Nanobody mutants against adenosylcobinamide kinase

The target is adenosylcobinamide kinase from Pseudobutyrivibrio.

Target sequence: MVLVVGGSYQGKTDYASENFSNANCLNHLHLFIKERLEAGKIQQEILEEIRAIVTDGDWVIISDEIGNGVVPQQEFDRQWREVTGRILISLAKEATEVYKVVCGIAVKVK

Starting nanobody sequence, numbered sequentially: QVQLVETGGGLVQPGGSLRLSCTASGFISSMDTMTWYRQAPGKQRELVAVISSNDGGTNYTDSVRGRFTISRDNTKNMVYLQMNSLKPEDTAVYYCNVFGSESWGQGTQVTVSS

Folding the sequences together gives this model.
Amino acid sequence: MVLVVGGSYQGKTDYASENFSNANCLNHLHLFIKERLEAGKIQQEILEEIRAIVTDGDWVIISDEIGNGVVPQQEFDRQWREVTGRILISLAKEATEVYKVVCGIAVKVK
Amino acid sequence: QVQLVETGGGLVQPGGSLRLSCTASGFISSMDTMTWYRQAPGKQRELVAVISSNDGGTNYTDSVRGRFTISRDNTKNMVYLQMNSLKPEDTAVYYCNVFGSESWGQGTQVTVSS
Repeated sequence: MVLVVGGSYQGKTDYASENFSNANCLNHLHLFIKERLEAGKIQQEILEEIRAIVTDGDWVIISDEIGNGVVPQQEFDRQWREVTGRILISLAKEATEVYKVVCGIAVKVK
Repeated sequence: QVQLVETGGGLVQPGGSLRLSCTASGFISSMDTMTWYRQAPGKQRELVAVISSNDGGTNYTDSVRGRFTISRDNTKNMVYLQMNSLKPEDTAVYYCNVFGSESWGQGTQVTVSS
């Protein structure tokens, strides 16, 4: 699978649609992770759910990097940032390519 | 904002079939993956099936594989779940959603009971 990351509103979705148009897409992975945490899932369960979806076929996973910026004061938001970051690290190890998008410009980091 | 309306639920005997429909209104990107979830009483909402926007990337949780079929009609913004060989364990409120969306519909109740 291919992983596309970056800050909010950096053009990740547009970049993926232009460059990986034939791939299946999991957009907004960071929000999926948030909902699963609110539902009481733990990091490893969420990671296995994601892996199960992208096992077959060509997939692009798109996520915000929510560890950048001001550290949230609430415990849940801090957990969400940590879990998202750790899941992205695991997915990046599995990905064939990793891109970071900044201001509409993609940098291939893997 | 996407709004989702699930229909087609009902009471059915074990071994029966139902076809769920999901109408999505609002903007859905051609890159969006559509999902079905279910939530049984006292349990967490669980993923059931996914379908990609591109020609038929589908996946299913193991408990429904071979029995349920997800499909979509992008021209009508519709997603379907054909449920065959229903078991009492399939009793739940079923929700469709856009992957990564925080918005949920009210769901449709499926009850499998003899």

The structures and binding effects described here all come from prediction, and none has been measured.

The first mutant changes M to V at position 31 and T to M at position 33, both in CDR1, and is strongly disfavored by the calculation. In the starting binder, M31 rests against target A16, S17 and C25, while T33 hydrogen-bonds to the backbone of target C25 and touches L26. The mutant cannot be placed reliably, so a shortened side chain and a missing hydroxyl are only possible causes. The starting design remains the incumbent, the best design so far.

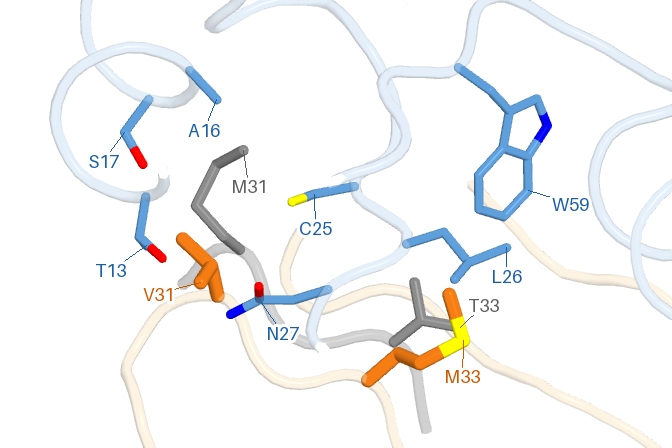
M to V at position 31 and T to M at position 33 near target A16, S17, C25 and L26, with old side chains gray, new ones orange and target residues blue. Throughout, dashed lines are the polar contacts of just the one model drawn; the text follows the consensus of the predictions, so the two can differ.

S to R at position 30 in CDR1, with N to R at position 59 in CDR2, comes out ahead in the prediction. Binder R30 only grazes target S21, where serine had no stable contact. Binder N59 hydrogen-bonded to the backbone of target A52 and I53; R59 bonds to that of I53 and D56 and also lies against both residues. Arginine's long stem may supply useful packing, though neither mutation is tested alone. Both are carried forward.

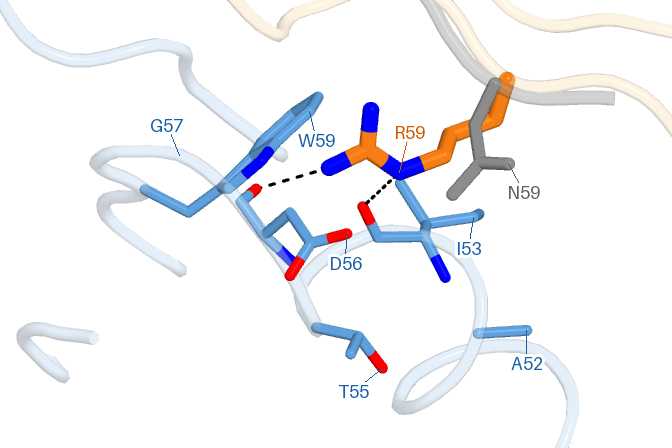
N to R at position 59, beside target A52, I53 and D56.

Changing M to S at position 31 and V to A at position 50 is computed to be highly unfavorable. In CDR2, binder A50 still meets target I53, as valine did. Binder S31 gives up methionine's hold on target A16 and S17 and only brushes C25. That lost packing is a plausible cause, although the smaller residue at 50 may share the cost. The incumbent stays.

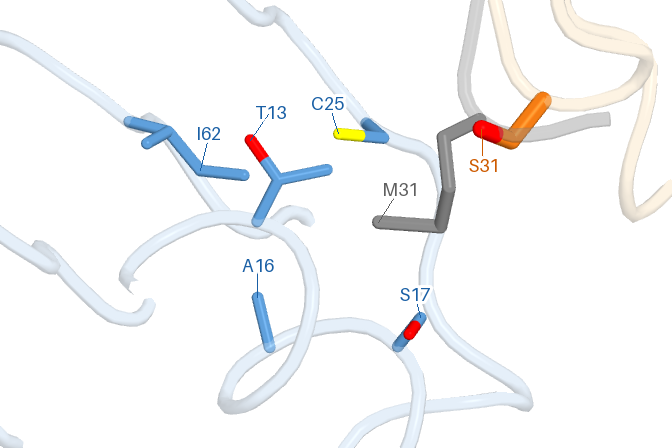
M to S at position 31, with target A16, S17 and C25.

R to M at position 59 is favored by the calculation. Binder M59 drops arginine's backbone hydrogen bonds and packs against target A52 and I53, suggesting that this nonpolar helix surface suits a hydrophobic side chain. Elsewhere, binder S53 gains a bond to the backbone of target C25 and binder Q44 settles against target A39 and G40, while binder M31 loses target A16. This mutant becomes the incumbent.

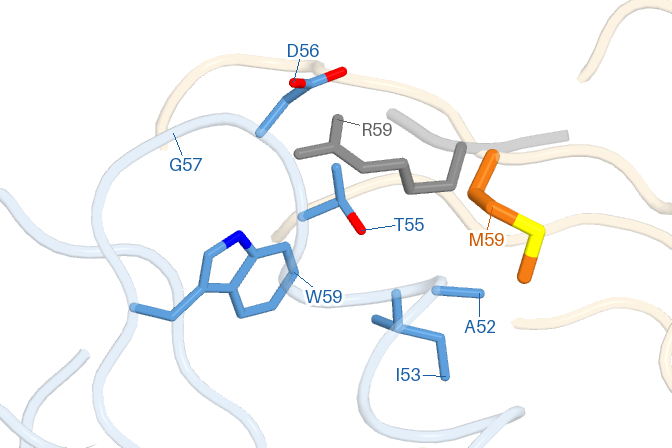
R to M at position 59, near target A52, I53 and D56.

The mutant with S to R at position 52 and G to N at position 100 comes out far behind in the prediction. In the incumbent, CDR2 residue S52 hydrogen-bonds to target N24 and sits against N24 and W59, while G100 in CDR3 skims target N27, H28, L31 and F32. Larger side chains might crowd either site, but the mutant yields no trustworthy complex in which to check. Both mutations are dropped.

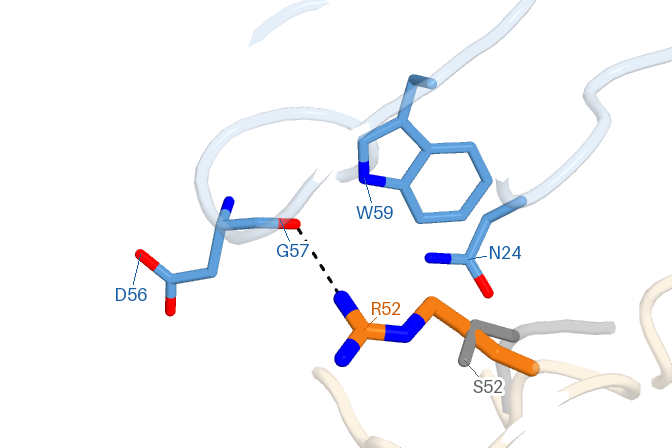
S to R at position 52, with target N24 and W59.

In CDR3, F to W at position 99 with G to L at position 100 is computed to be unfavorable. Binder W99 keeps phenylalanine's contacts with target L26, L29 and F32 and adds H28 and I53. Binder L100 leans on target H28, which glycine only skimmed. However, binder N54 and D55 lose hydrogen bonds around target N22 and N24, so added bulk in CDR3 may come at the expense of the CDR2 fit. Neither mutation is kept.

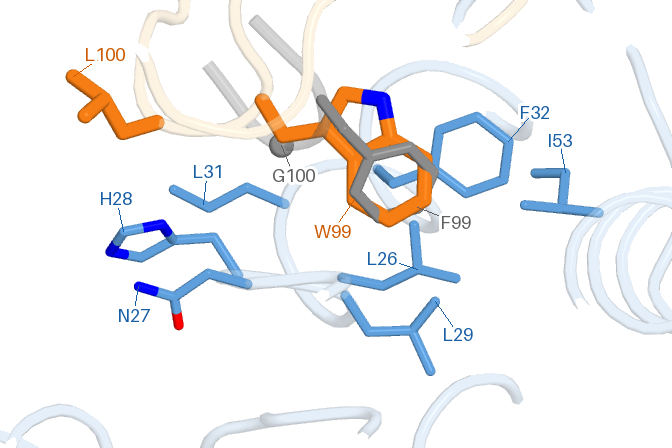
F to W at position 99 and G to L at position 100, among target L26, H28, L29, F32 and I53.

The calculation favors S to L at position 53 together with G to I at position 57, both in CDR2. Binder L53 loses serine's bond to the backbone of target C25 and finds no lasting partner. Binder I57 rests on target D56 and W59, where glycine made no stable contact. Covering the tryptophan ring with a hydrophobic side chain is a plausible gain, but the two mutations are not separated. Binder M31 also recovers target A16, while binder E46 loses a salt bridge with target K41. Both mutations enter the incumbent.

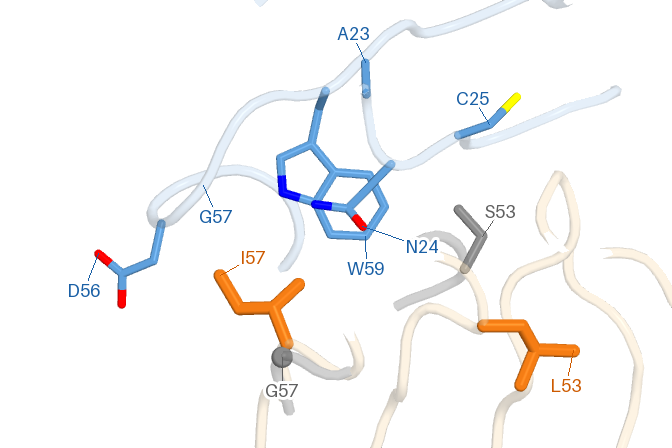
S to L at position 53 and G to I at position 57, near target N24, C25, D56 and W59.

T to N at position 33 with S to F at position 52 is heavily disfavored by the calculation. The incumbent's two small hydroxyl residues both touch target W59, with T33 bonding to the backbone of target C25 and S52 to target N24. Asparagine changes the bonding geometry, and phenylalanine replaces a hydroxyl with a large ring. Either might spoil the close approach to this strand, though the mutant's placement is too uncertain to tell. The incumbent is unchanged.

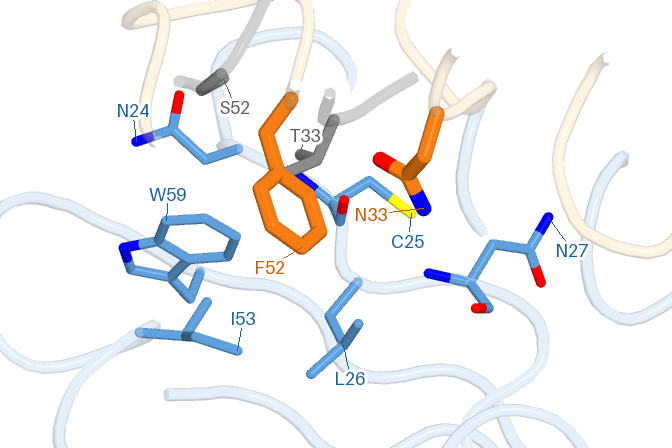
T to N at position 33 and S to F at position 52, with target N24, C25, L26 and W59.

N to E at position 54 comes out about level in the prediction. Binder N54, in CDR2, hydrogen-bonds to the backbone of target loop residues S21 and A23 and touches N24. Glutamate instead lies against target N22, and binder D55 picks up packing with target N24. The asparagine bonds appear replaceable, perhaps because water can satisfy the loop equally well. The incumbent keeps N54.

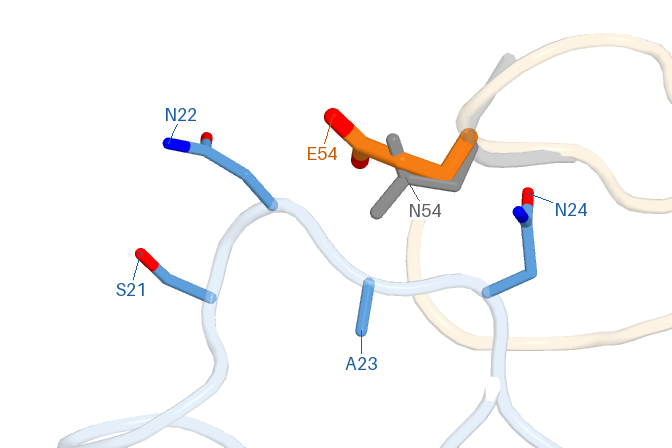
N to E at position 54, beside target S21, N22, A23 and N24.

Pairing N to F at position 54 with M to V at position 59 is computed to be roughly neutral. Binder F54 exchanges the loop hydrogen bonds for packing across target N22, A23 and N24. The shorter binder V59 holds target I53 but no longer reaches A52, and binder I57 loses target D56. Both mutations may be tolerated, or a gain at one may cancel a loss at the other. Neither is carried forward.

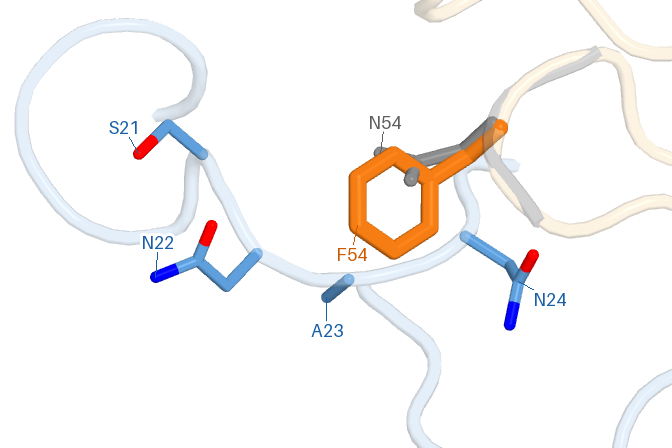
N to F at position 54, with target S21, N22, A23 and N24.

With T to K at position 33 and F to Y at position 99, the mutant falls far behind in the prediction. It has no dependable position on the target, so only the old contacts offer clues. Lysine would put a long, charged side chain where binder T33 fits against target C25, L26 and W59. Tyrosine would bring a hydroxyl to the nonpolar patch of target L26, L29 and F32. Burying either polar group could be costly. The incumbent stands.

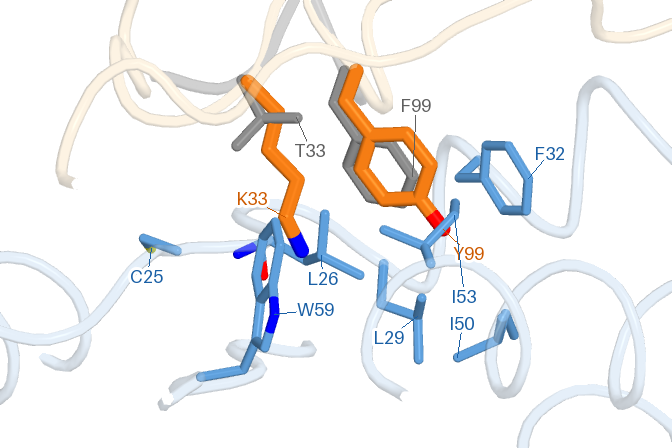
T to K at position 33 and F to Y at position 99, overlaid on the earlier design's pose near target C25, L26, L29, F32 and W59.

F to M at position 99 and E to Y at position 102, both in CDR3, are together computed to be very unfavorable. Of phenylalanine's three partners, binder M99 retains only target F32. Binder E102 touched target L31 and formed a salt bridge with K34, whereas the uncharged Y102 makes no persistent contact. The nanobody shifts, and its T33 leaves target L26 and W59. Weakening a hydrophobic anchor and removing a charge pair at once may be what lets it move. The mutant is set aside.

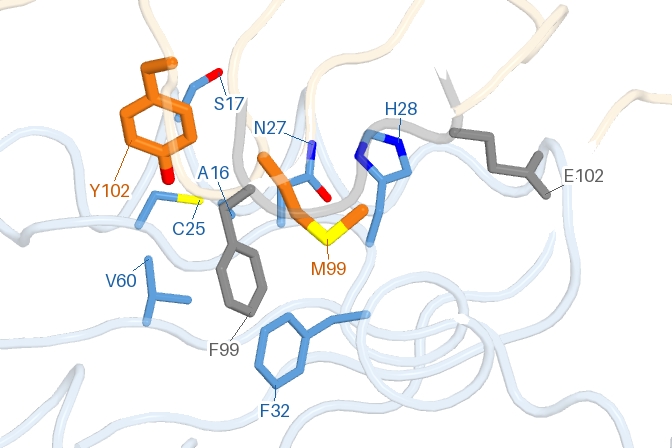
F to M at position 99 and E to Y at position 102, with target C25, N27, H28 and F32.

F to L at position 99, on its own, is disfavored by the calculation. Binder L99 still meets target L26 and F32 but misses L29. Binder T33 also loses target W59, and binder N54 its bond to target S21. Since leucine is also hydrophobic, this single mutation suggests that the patch needs the reach and shape of the phenyl ring as well as its nonpolar character. F99 stays.

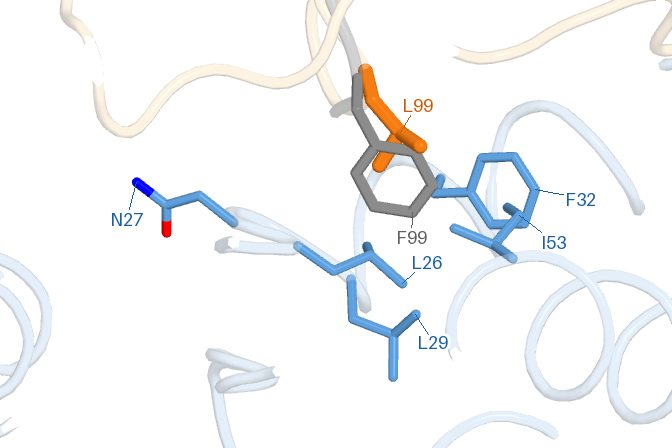
F to L at position 99, among target L26, L29 and F32.

The prediction puts T to S at position 33, combined with G to V at position 100, far behind the incumbent. Binder S33 preserves the hydrogen bond to the backbone of target C25 but, lacking threonine's methyl group, no longer packs against L26 and W59. Binder V100 gains contact with target L31 and F32, while nearby binder E102 loses its salt bridge with target K34. The missing methyl, a disturbed CDR3 or both could account for the drop. Neither mutation is retained.

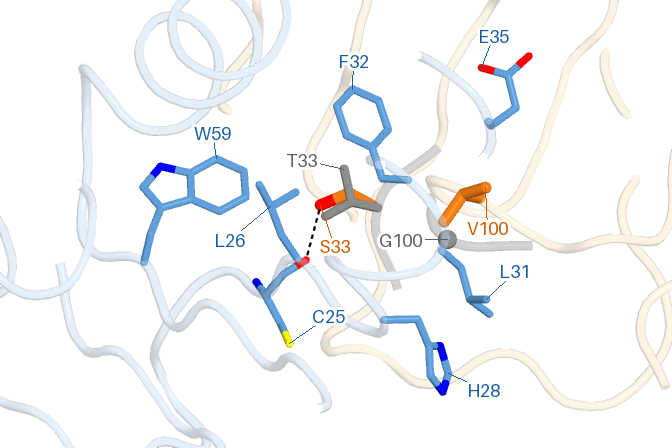
T to S at position 33 and G to V at position 100, near target C25, L26, L31, F32 and W59.

In CDR1, R to K at position 30 with M to I at position 31 is computed to be strongly unfavorable. Binder K30 gains a hydrogen bond to target S17, where arginine only grazed S21. Binder I31, however, loses all of methionine's contacts with target A16, S17 and C25, and binder Q44 parts from target K41. As with valine and serine earlier, a shorter residue at 31 may lack the necessary reach, though each comes with a second mutation. The incumbent keeps R30 and M31.

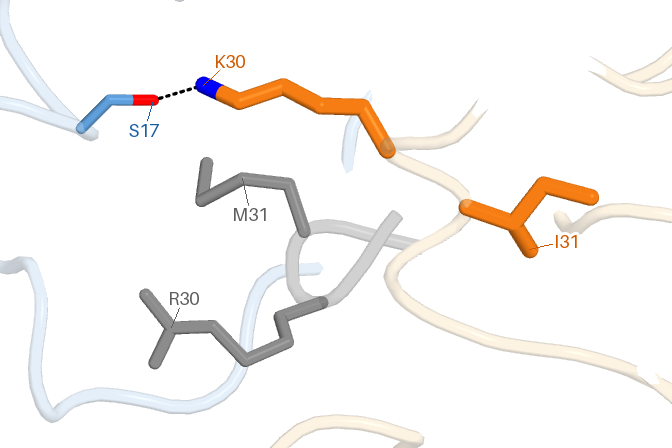
R to K at position 30 and M to I at position 31 near target S17, with the old binder overlaid on the new pose.

S to D at position 52 with D to E at position 55 comes out behind in the prediction. Binder D52 still sits against target N24 and W59 but loses serine's hydrogen bond to N24. Binder E55 keeps a side-chain bond to target N24 and packs against it, but lacks the bond that D55 made through its backbone. Fewer bonds and a carboxylate in a close-packed spot may outweigh the restored salt bridge between binder E46 and target K41. The incumbent remains.

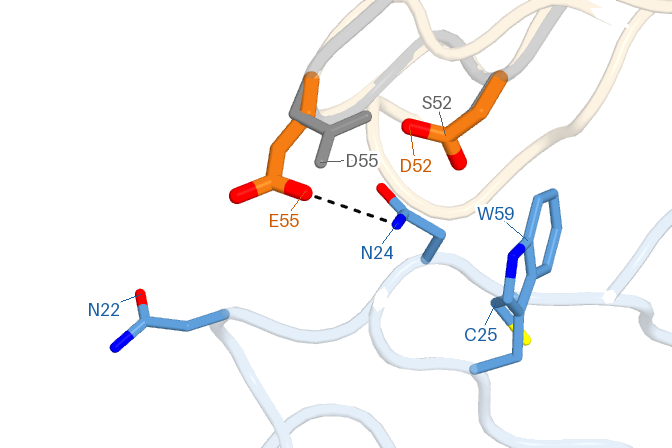
S to D at position 52 and D to E at position 55, beside target N24 and W59.

The calculation strongly disfavors F to M at position 99 with G to S at position 100. Binder M99, like leucine before it, reaches target L26 and F32 but not L29. Binder S100 brushes only target H28 of glycine's former neighbors, and binder T33 loses target W59. Incomplete filling of the hydrophobic patch probably contributes, and the loop may also depend on glycine's backbone freedom, but the contacts do not explain the size of the drop. Both mutations are discarded.

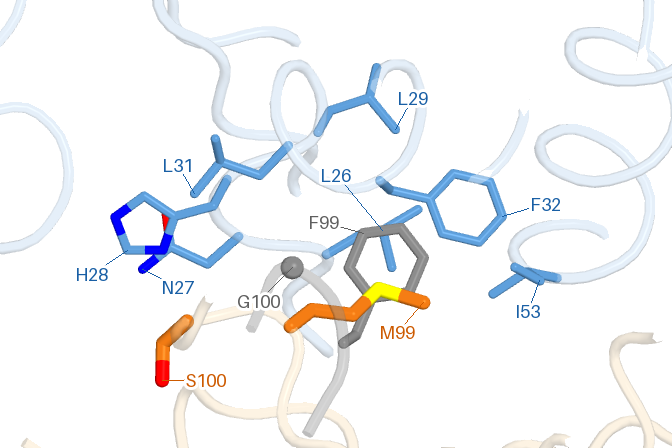
F to M at position 99 and G to S at position 100, with target L26, H28, L29 and F32.

The single mutation F to R at position 99 comes out far behind in the prediction. No reliable complex emerges, so arginine's contacts are unknown. The likely difficulty is that target L26, L29 and F32, which receive the phenyl ring, offer nothing to compensate a buried positive charge. The incumbent retains F99.

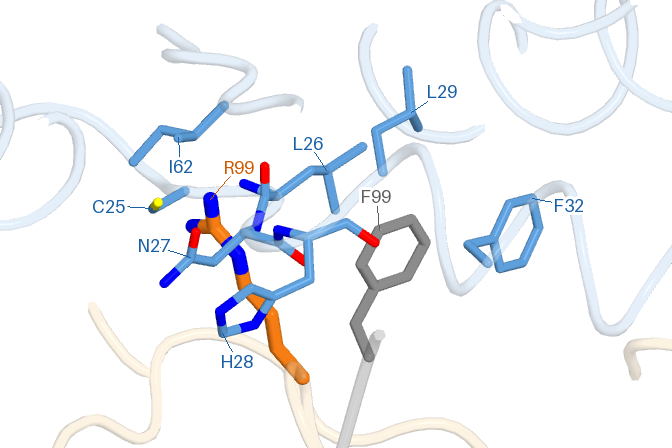
F to R at position 99, overlaid on the earlier design's pose among target L26, L29 and F32.

N to G at position 54 is neither favored nor disfavored by the calculation. Binder G54 gives up the bonds to target S21 and A23 and just grazes N24. Together with the glutamate and phenylalanine mutants, this suggests that the side chain here contributes little. Binder T33 again loses target W59, so that loss alone seems insufficient to explain the earlier setbacks. The incumbent is kept.

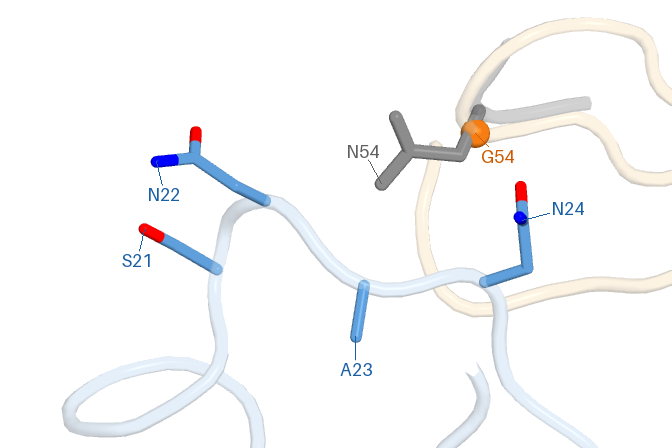
N to G at position 54, near target S21, N22, A23 and N24.

The best design overall carries S to R at position 30, S to L at position 53, G to I at position 57 and N to M at position 59. It comes out far ahead of the start in the prediction, and its interface is modelled with confidence.

Final nanobody sequence: QVQLVETGGGLVQPGGSLRLSCTASGFISRMDTMTWYRQAPGKQRELVAVISLNDGITMYTDSVRGRFTISRDNTKNMVYLQMNSLKPEDTAVYYCNVFGSESWGQGTQVTVSS

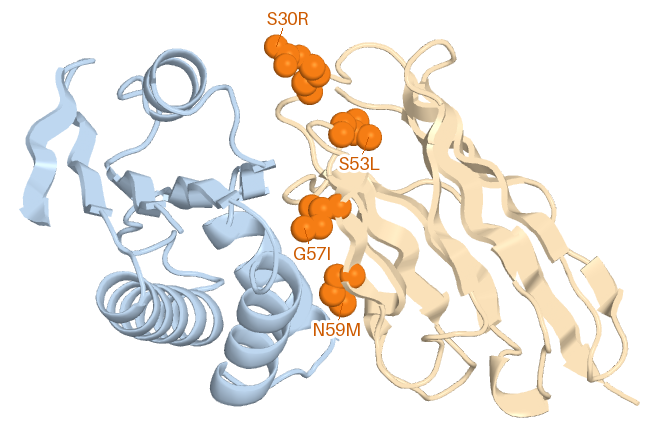
The whole final complex, with the target pale blue, the binder pale orange and the side chains that differ from the start as orange spheres.

Against this target, the predictions favor hydrophobic side chains of well-matched size around a hydrogen-bonded strand. The clearest preference is phenylalanine at binder position 99, against target L26, L29 and F32. At binder position 59, methionine on target A52 and I53 is preferred to arginine despite making fewer hydrogen bonds. Isoleucine at binder position 57, over target W59, is favored in combination with leucine at 53.

Paired mutations suggest, less directly, keeping the binder's long M31 against target A16, S17 and C25, its small hydroxyl residues T33 and S52 along target N24 to L26, its glycine at 100, and its acidic E102 beside target K34. Binder V50 and D55, with framework residues Y37, Q44, R45, L47 and W104, complete the modelled interface, though none is tested alone. Binder position 54 appears permissive. The predictions argue against charge or a smaller side chain at binder position 99, shorter residues at 31, bulk or charge at 33 and 52, and added side chains at 100, even when they bring new contacts.